A binder at this site had to satisfy two kinds of chemistry at once: a strand edge, whose backbone offered hydrogen bonds, and a neighbouring helical face, where greasy side chains lay among charged ones. The target was the gamma subunit of sarcosine oxidase from an unclassified Mesorhizobium, possibly just one domain of it, and the binder was a nanobody. Every structure and effect described here was computed, with nothing measured in a lab.

Target sequence: MTDLSHGRTAIRIAGPKAEWVLAKFFAIDFALPAFPIGSGRSTTHHDVFAQIQRTGADQFDIYVFRSFARSFWKALCHASEEVGYEVQ

Starting nanobody: QVQLQESGGGLVQAGGSLRLSCAASGRISHINFMAWFRQTPGKEREFVAAIIWSIGVTLYADSVKGRLTISRGNAKNTVSLQMNVLKPDDTAVYYCAAALRGRPELFSYWGQGTQVTVSS

Computed backbone of the complex, before any changes:
Amino acid sequence: MTDLSHGRTAIRIAGPKAEWVLAKFFAIDFALPAFPIGSGRSTTHHDVFAQIQRTGADQFDIYVFRSFARSFWKALCHASEEVGYEVQ
Amino acid sequence: QVQLQESGGGLVQAGGSLRLSCAASGRISHINFMAWFRQTPGKEREFVAAIIWSIGVTLYADSVKGRLTISRGNAKNTVSLQMNVLKPDDTAVYYCAAALRGRPELFSYWGQGTQVTVSS
């Protein structure tokens, strides 16, 4: 495990809906044929540059060079609200 | 109101393992996120891991990926943090936190914290 660099955030996202969540946030085709295990992509979201690497079938590492948490956290919350508003 | 209760902290030798648990009670139907944070004296609380309840997605800080695992616990609205290959740098008070549906950027509920001490 590598020590974190100053001013940079790296997060691992995992789970069966990891692709679905990331697709709501980044304009990339996350399907496995288009984004194979071991490969990476660079992209932006709201002027935040991110490097995304697929490290497993349902697992990605995300590296951002600016504050990542606020924008990414909002995207996760919006995605979860779409699912979490289904019935009780 | 939501109440969070951590358990499982303690003293462990470096290289060892420990499992923390956090149980939520009260008005728990609105919880969508549960997370672990940690804090050492003189520093700000540090994100460790989170689970998004509705979609089953987990997130980890880079400093803990591969060693710490957040998962749903056995009991309803319980999460666990399995901690393996512990290092002295993991020594901290670990806090459970929850965020409600509709307020995704705010962790409004916090546990009292549980001390984890990793000796060399």

Numbering runs sequentially along each chain, without an antibody scheme. At the start, the nanobody's Thr58, Tyr60 and Asp62 paired backbone to backbone with the target strand at Ala14, Arg12 and Ala10. CDR1 and CDR3 met the target helix carrying Trp73, Cys77, Ser80 and Glu81, while CDR2 also reached target Lys17 and Trp20. Each variant was made from, and compared with, the best design so far, called the working design. All edited positions belong to the nanobody.

The first variant, p.Ala99His in CDR3, was predicted to be neutral. Alanine had made no steady contact, whereas the larger histidine reached target Cys77. Meanwhile, nanobody Asn32 and Ser54 lost their hydrogen bonds to target Ser80, so gains and losses may have cancelled. The starting sequence remained the working design.

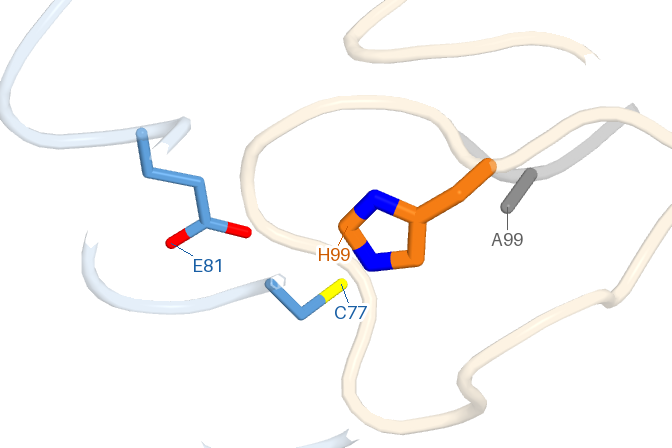
The p.Ala99His edit beside target Cys77 and Glu81, with the old side chain gray, the new one orange and target residues blue. These views use one predicted model apiece and draw its polar contacts as dashes; the text counts only contacts that most of the models share.

With p.Ala50Pro/p.Val57Thr/p.Leu59Met, predicted binding was sharply reduced. These CDR2 residues had provided nonpolar contacts: Ala50 with target Trp73, Val57 with target Ile13 and Lys17, and Leu59 with target Ile11 and Trp73. The variant could not be placed reliably. Proline may have distorted its strand, or threonine's hydroxyl may have suited the greasy surroundings poorly.

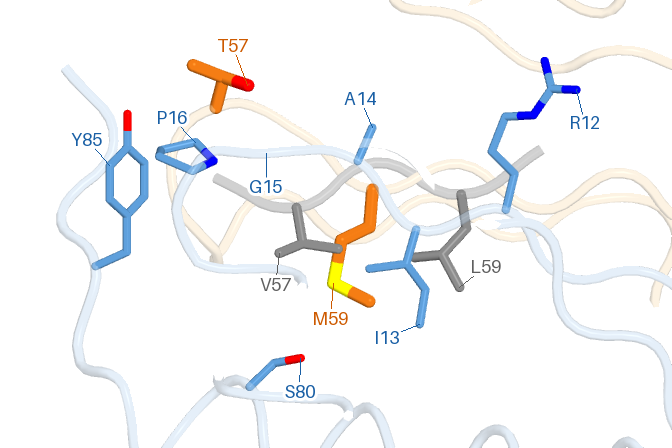
The p.Val57Thr/p.Leu59Met edits near target Arg12, Ile13 and Ala14.

Predicted binding was unchanged by p.Asn32Thr in CDR1. Asparagine had hydrogen-bonded to target Ser80, while threonine rested against target Glu81 instead. Nanobody Leu106 also gained contact with target Trp73 and Cys77, but the exchange was apparently even, and the edit was not kept.

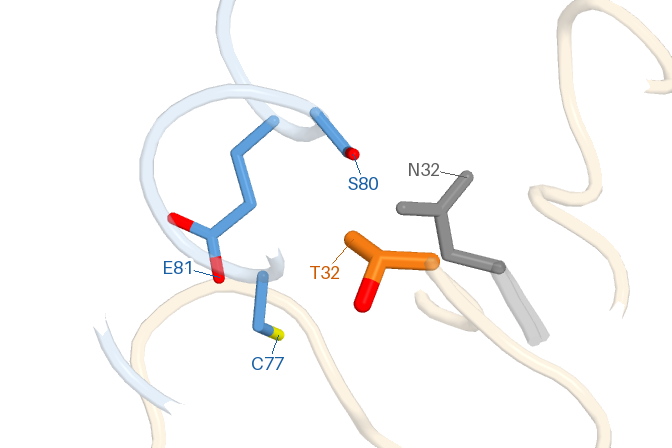
The p.Asn32Thr edit with target Cys77, Ser80 and Glu81.

The variant p.Phe33Val/p.Ser54Asp/p.Leu59Asn came out behind in the prediction. Phe33 in CDR1 had covered target Trp73 and Cys77, and Ser54 in CDR2 had bonded to the backbone of target Ser80. No trustworthy complex emerged, but a charge near that backbone and a polar amide in place of Leu59 were both plausible costs.

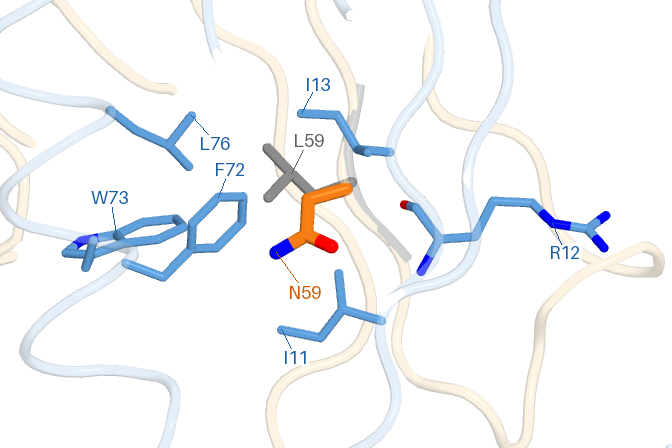
The p.Leu59Asn edit, laid onto the working design's pose, near target Ile11, Trp73 and Leu76.

Next, p.Leu59Tyr/p.Pro104Leu was predicted to be strongly deleterious. Leu59 had sat against target Ile11 and Trp73, and Pro104 in CDR3 against target Cys77. Tyrosine may have crowded the first spot, or losing proline may have loosened the loop. With the binding geometry uncertain, the two could not be separated.

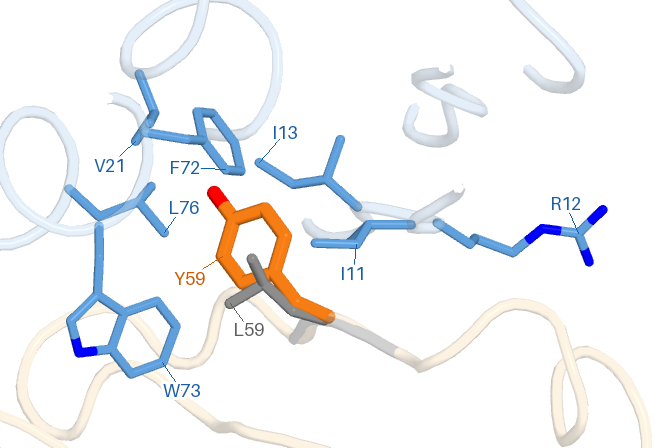
The p.Leu59Tyr edit, superposed on the working design's pose, near target Ile11, Ile13 and Trp73.

The CDR3 edit p.Arg101Met made no difference to predicted binding. Arginine had lain along target Glu81 and Tyr85, whereas methionine touched target Gly84. This suggested that the positive charge was dispensable here, although the working design retained it.

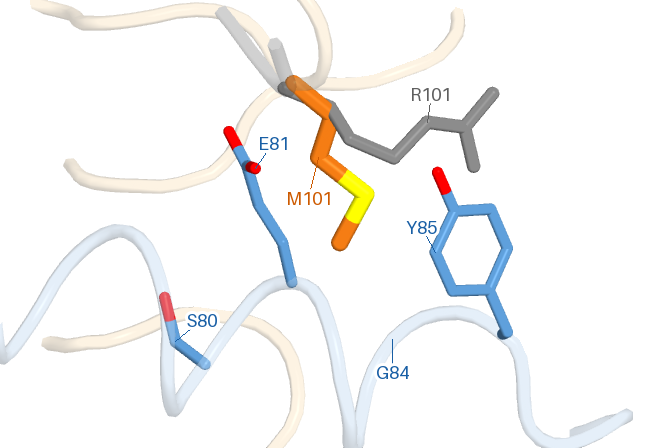
The p.Arg101Met edit with target Glu81, Gly84 and Tyr85.

The pair p.Ala50Met/p.Pro104Val was predicted to weaken binding. It put a long side chain where alanine had met target Trp73, and removed the proline ring that had touched target Cys77. Crowding or a more mobile CDR3 could have been responsible, but there was no dependable structure to check.

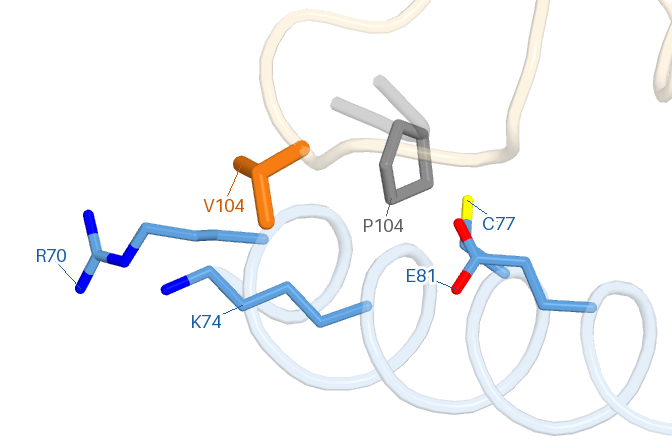
The p.Pro104Val edit, laid onto the working design's pose, near target Lys74, Cys77 and Glu81.

For p.Val57Arg/p.Leu59Met, the prediction fell far behind. Valine had fitted against target Ile13 and Lys17, so arginine would have brought bulk and positive charge next to a lysine. Methionine also gave up leucine's branched shape beside target Ile11. The complex was too uncertain to confirm either explanation.

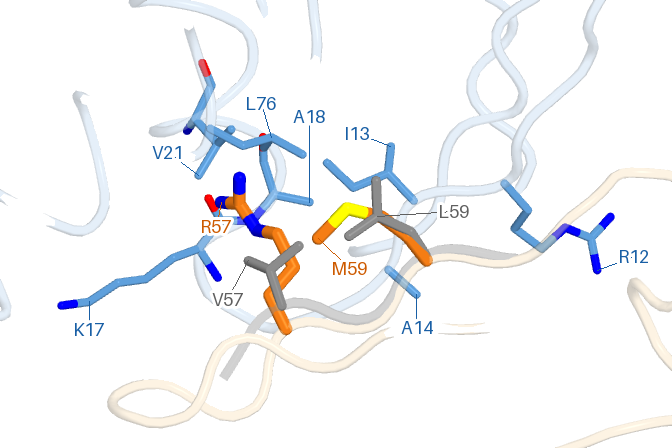
The p.Val57Arg/p.Leu59Met edits, superposed on the working design's pose, near target Ile13, Lys17 and Leu76.

Removing a methyl group with p.Ala50Gly was predicted to be neutral. Alanine's contact with target Trp73 disappeared, and nanobody Leu59 exchanged that tryptophan for target Ile13. The methyl seemed to contribute little, and the edit was not adopted.

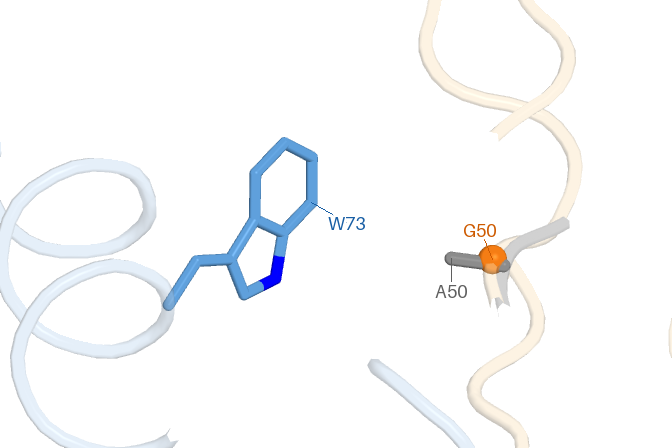
The p.Ala50Gly edit beside target Trp73.

Predicted binding dropped steeply with p.Ser54His/p.Leu59Lys/p.Phe107Thr. The edits replaced the serine bonded to target Ser80 and two hydrophobic partners of target Trp73, one of them the CDR3 phenylalanine. No credible placement was found. A lysine among nonpolar residues was a likely liability, though it was never tested alone.

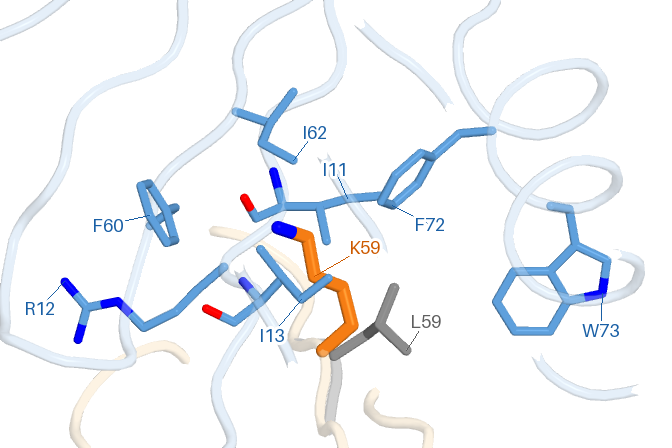
The p.Leu59Lys edit, laid onto the working design's pose, near target Ile11, Phe72 and Trp73.

The CDR2 variant p.Ile55Val/p.Thr58Val was predicted to strengthen binding. Val55 kept isoleucine's contacts with target Lys17 and Val83 but no longer reached target Trp20. Val58 preserved the backbone pairing with target Ala14 and traded threonine's additional hydrogen bond for nonpolar contact with it. A better hydrophobic fit may have outweighed the lost polar bonds, though neither edit was isolated. This became the working design.

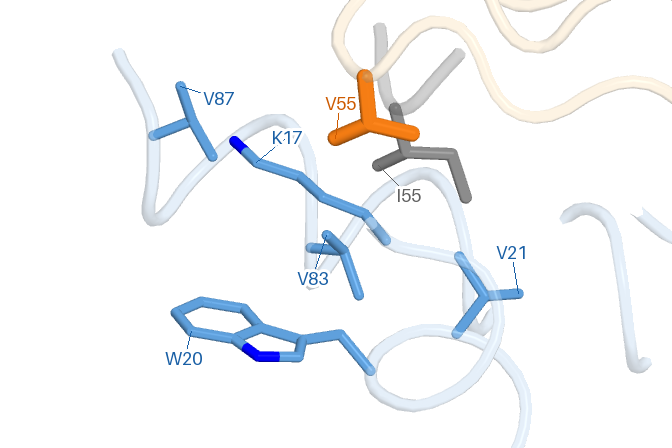
The p.Ile55Val edit with target Lys17, Trp20 and Val83.

On that background, p.Asn32Tyr/p.Val57Ile/p.Val58Thr was predicted to weaken binding greatly. Asn32 had by then been bonding to the backbone of target Cys77, Val57 had nestled against target Ile13, Lys17 and Ala18, and Val58 had lain on target Ala14. The new arrangement was unresolved. Since Thr58 had been tolerated at the start, added bulk at 32 or 57 seemed the likelier cause.

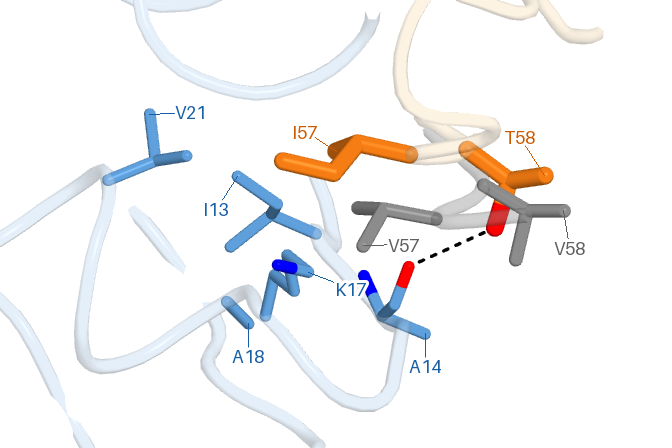
The p.Val57Ile/p.Val58Thr edits near target Ile13, Ala14 and Lys17.

Tried on the updated working design, p.Asn32Thr left predicted binding unchanged. Threonine gave up the hydrogen bond to the backbone of target Cys77 and leaned on target Cys77 and Glu81. Either small polar residue appeared acceptable, and asparagine stayed.

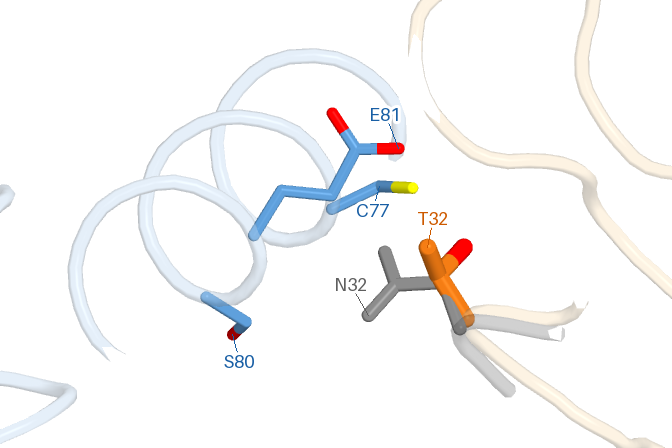
The p.Asn32Thr edit next to target Cys77, Ser80 and Glu81.

The combination p.Asn32Thr/p.Phe33Ile/p.Ala99His came out ahead in the prediction. Thr32 now hydrogen-bonded to target Ser80, and Ile33 retained phenylalanine's contacts with target Cys77 and Ser80. His99 touched target Cys77 and hydrogen-bonded to target Glu81, where alanine had had no stable partner. Thr32 and His99 had each been neutral alone, so the smaller Ile33 may have let them settle against the helix, but that remained an inference. All three entered the working design.

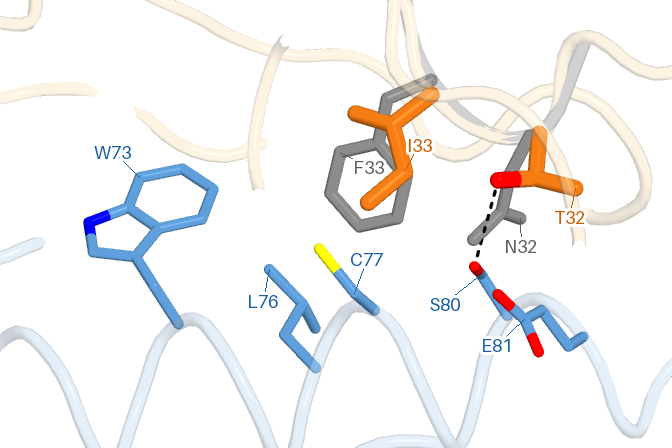
The p.Asn32Thr/p.Phe33Ile edits with target Cys77, Ser80 and Glu81.

Predicted binding was reduced by p.Ile33Val/p.Ala50Met/p.Val58Met. Val33 kept target Cys77 but lost target Ser80, Met50 extended from target Trp73 to Cys77, and Met58 held valine's contacts with target Ala14. Nanobody Thr32 also lost its hydrogen bond to target Ser80. The extra reach at 50 apparently failed to compensate for a looser CDR1 fit.

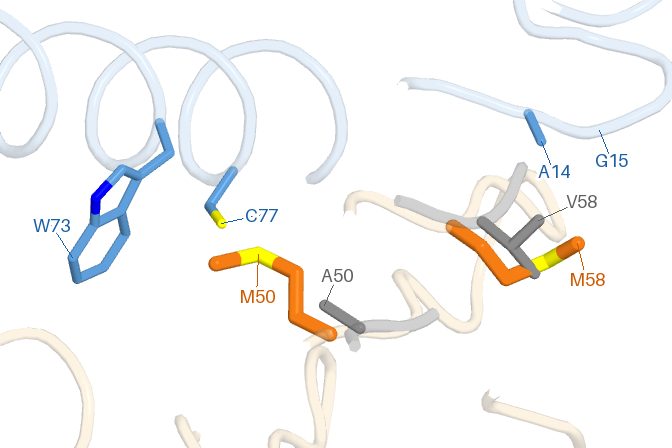
The p.Ala50Met/p.Val58Met edits with target Ala14, Trp73 and Cys77.

The variant p.Ile33Gly/p.Ser54Lys/p.Arg101Phe was predicted to be deleterious. Glycine abandoned isoleucine's contacts with target Cys77 and Ser80, and position 54 shifted from target Val83 to Gly84. Phe101 still touched target Glu81 but lacked arginine's hydrogen bond to its backbone. A gap at 33 was a plausible cause, especially as nanobody Thr32 again lost its bond to target Ser80.

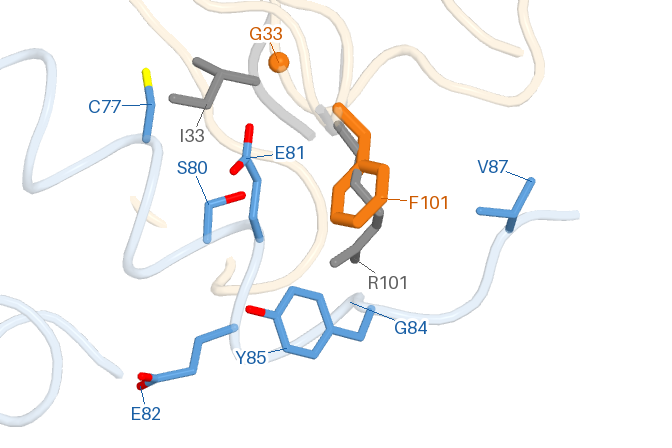
The p.Ile33Gly/p.Arg101Phe edits with target Cys77, Ser80 and Glu81.

With p.Leu106Pro in CDR3, predicted binding was greatly improved. Proline touched the same target residues as leucine, Trp73, Lys74 and Cys77, so its own contacts did not explain the gain. Its ring may have fixed the loop in a favorable shape. Consistent with that, nanobody Glu105 formed a salt bridge with target Arg70, while nanobody Phe47 and Val55 reached target Ile11 and Trp20, respectively. The edit joined the working design.

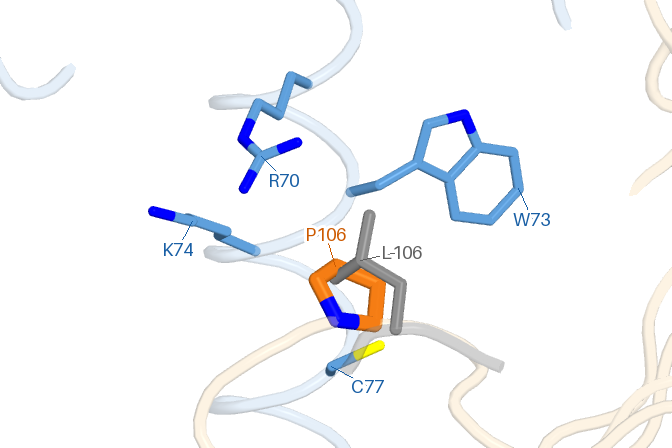
The p.Leu106Pro edit with target Arg70, Trp73, Lys74 and Cys77.

The CDR3 pair p.His99Arg/p.Arg103Ser came out behind in the prediction. Arg99 kept the contact with target Cys77 and turned histidine's hydrogen bond to target Glu81 into a salt bridge, while Ser103 lost arginine's glancing contact with that glutamate. Nanobody Thr32 separated from target Ser80, and Ile33 from target Leu76. The longer side chain at 99 may have displaced CDR1, and the edits were dropped.

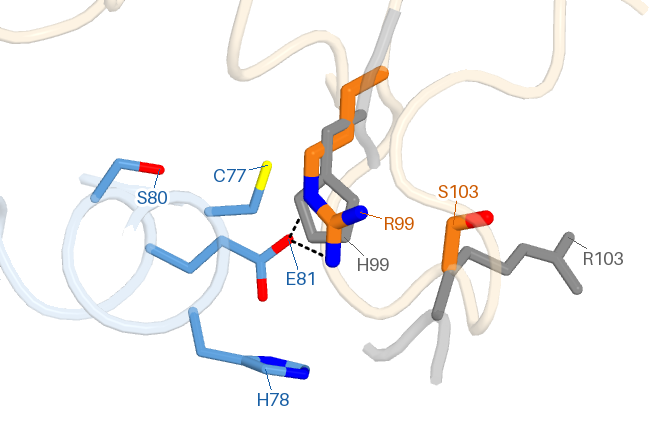
The p.His99Arg/p.Arg103Ser edits near target Cys77, Ser80 and Glu81.

The best design overall therefore carried p.Asn32Thr/p.Phe33Ile/p.Ile55Val/p.Thr58Val/p.Ala99His/p.Leu106Pro. It came out far ahead of the start in the prediction, with a confidently modelled interface.

Final nanobody: QVQLQESGGGLVQAGGSLRLSCAASGRISHITIMAWFRQTPGKEREFVAAIIWSVGVVLYADSVKGRLTISRGNAKNTVSLQMNVLKPDDTAVYYCAAHLRGRPEPFSYWGQGTQVTVSS

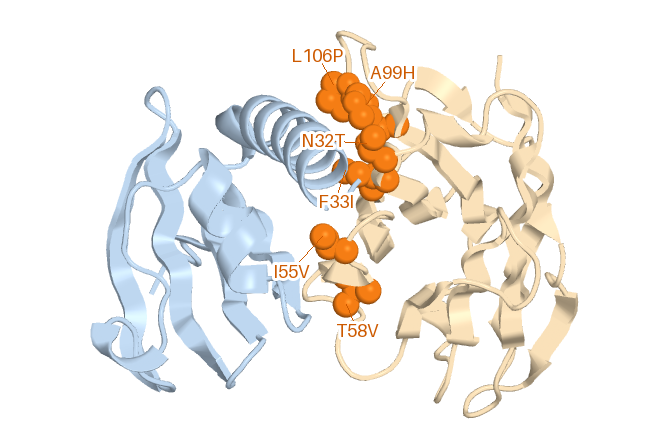
The whole final complex, with the target pale blue, the nanobody pale orange and side chains that differ from the start as orange spheres.

Along the target strand, the predictions favored backbone pairing through nanobody positions 58, 60 and 62, supported by a salt bridge from nanobody Lys65 to target Asp61. Beside it, they favored compact aliphatic residues: Val55 against target Lys17, Trp20 and Val83, Val57 against target Ile13 and Ala18, Val58 against target Ala14, and Leu59 against target Ile11, Ile13 and Leu76. Every variant that changed 57 or 59 fell behind, although always with other edits present.

On the helix, the predictions favored a small polar residue at nanobody position 32 for target Ser80, isoleucine at 33 for target Leu76 and Cys77, and histidine at 99 for target Glu81, taken as a set. Target Trp73 was best covered by nanobody Phe47, Phe107 and Pro106, the last being the only edit predicted to help on its own, with Glu105 reaching target Arg70 nearby. The changes to avoid, judging from combined edits, were bulk at 50, charge or polarity at 57 and 59, shrinking Ile33 and removing Pro104. Even a new salt bridge brought no predicted benefit when the neighbouring fit was lost.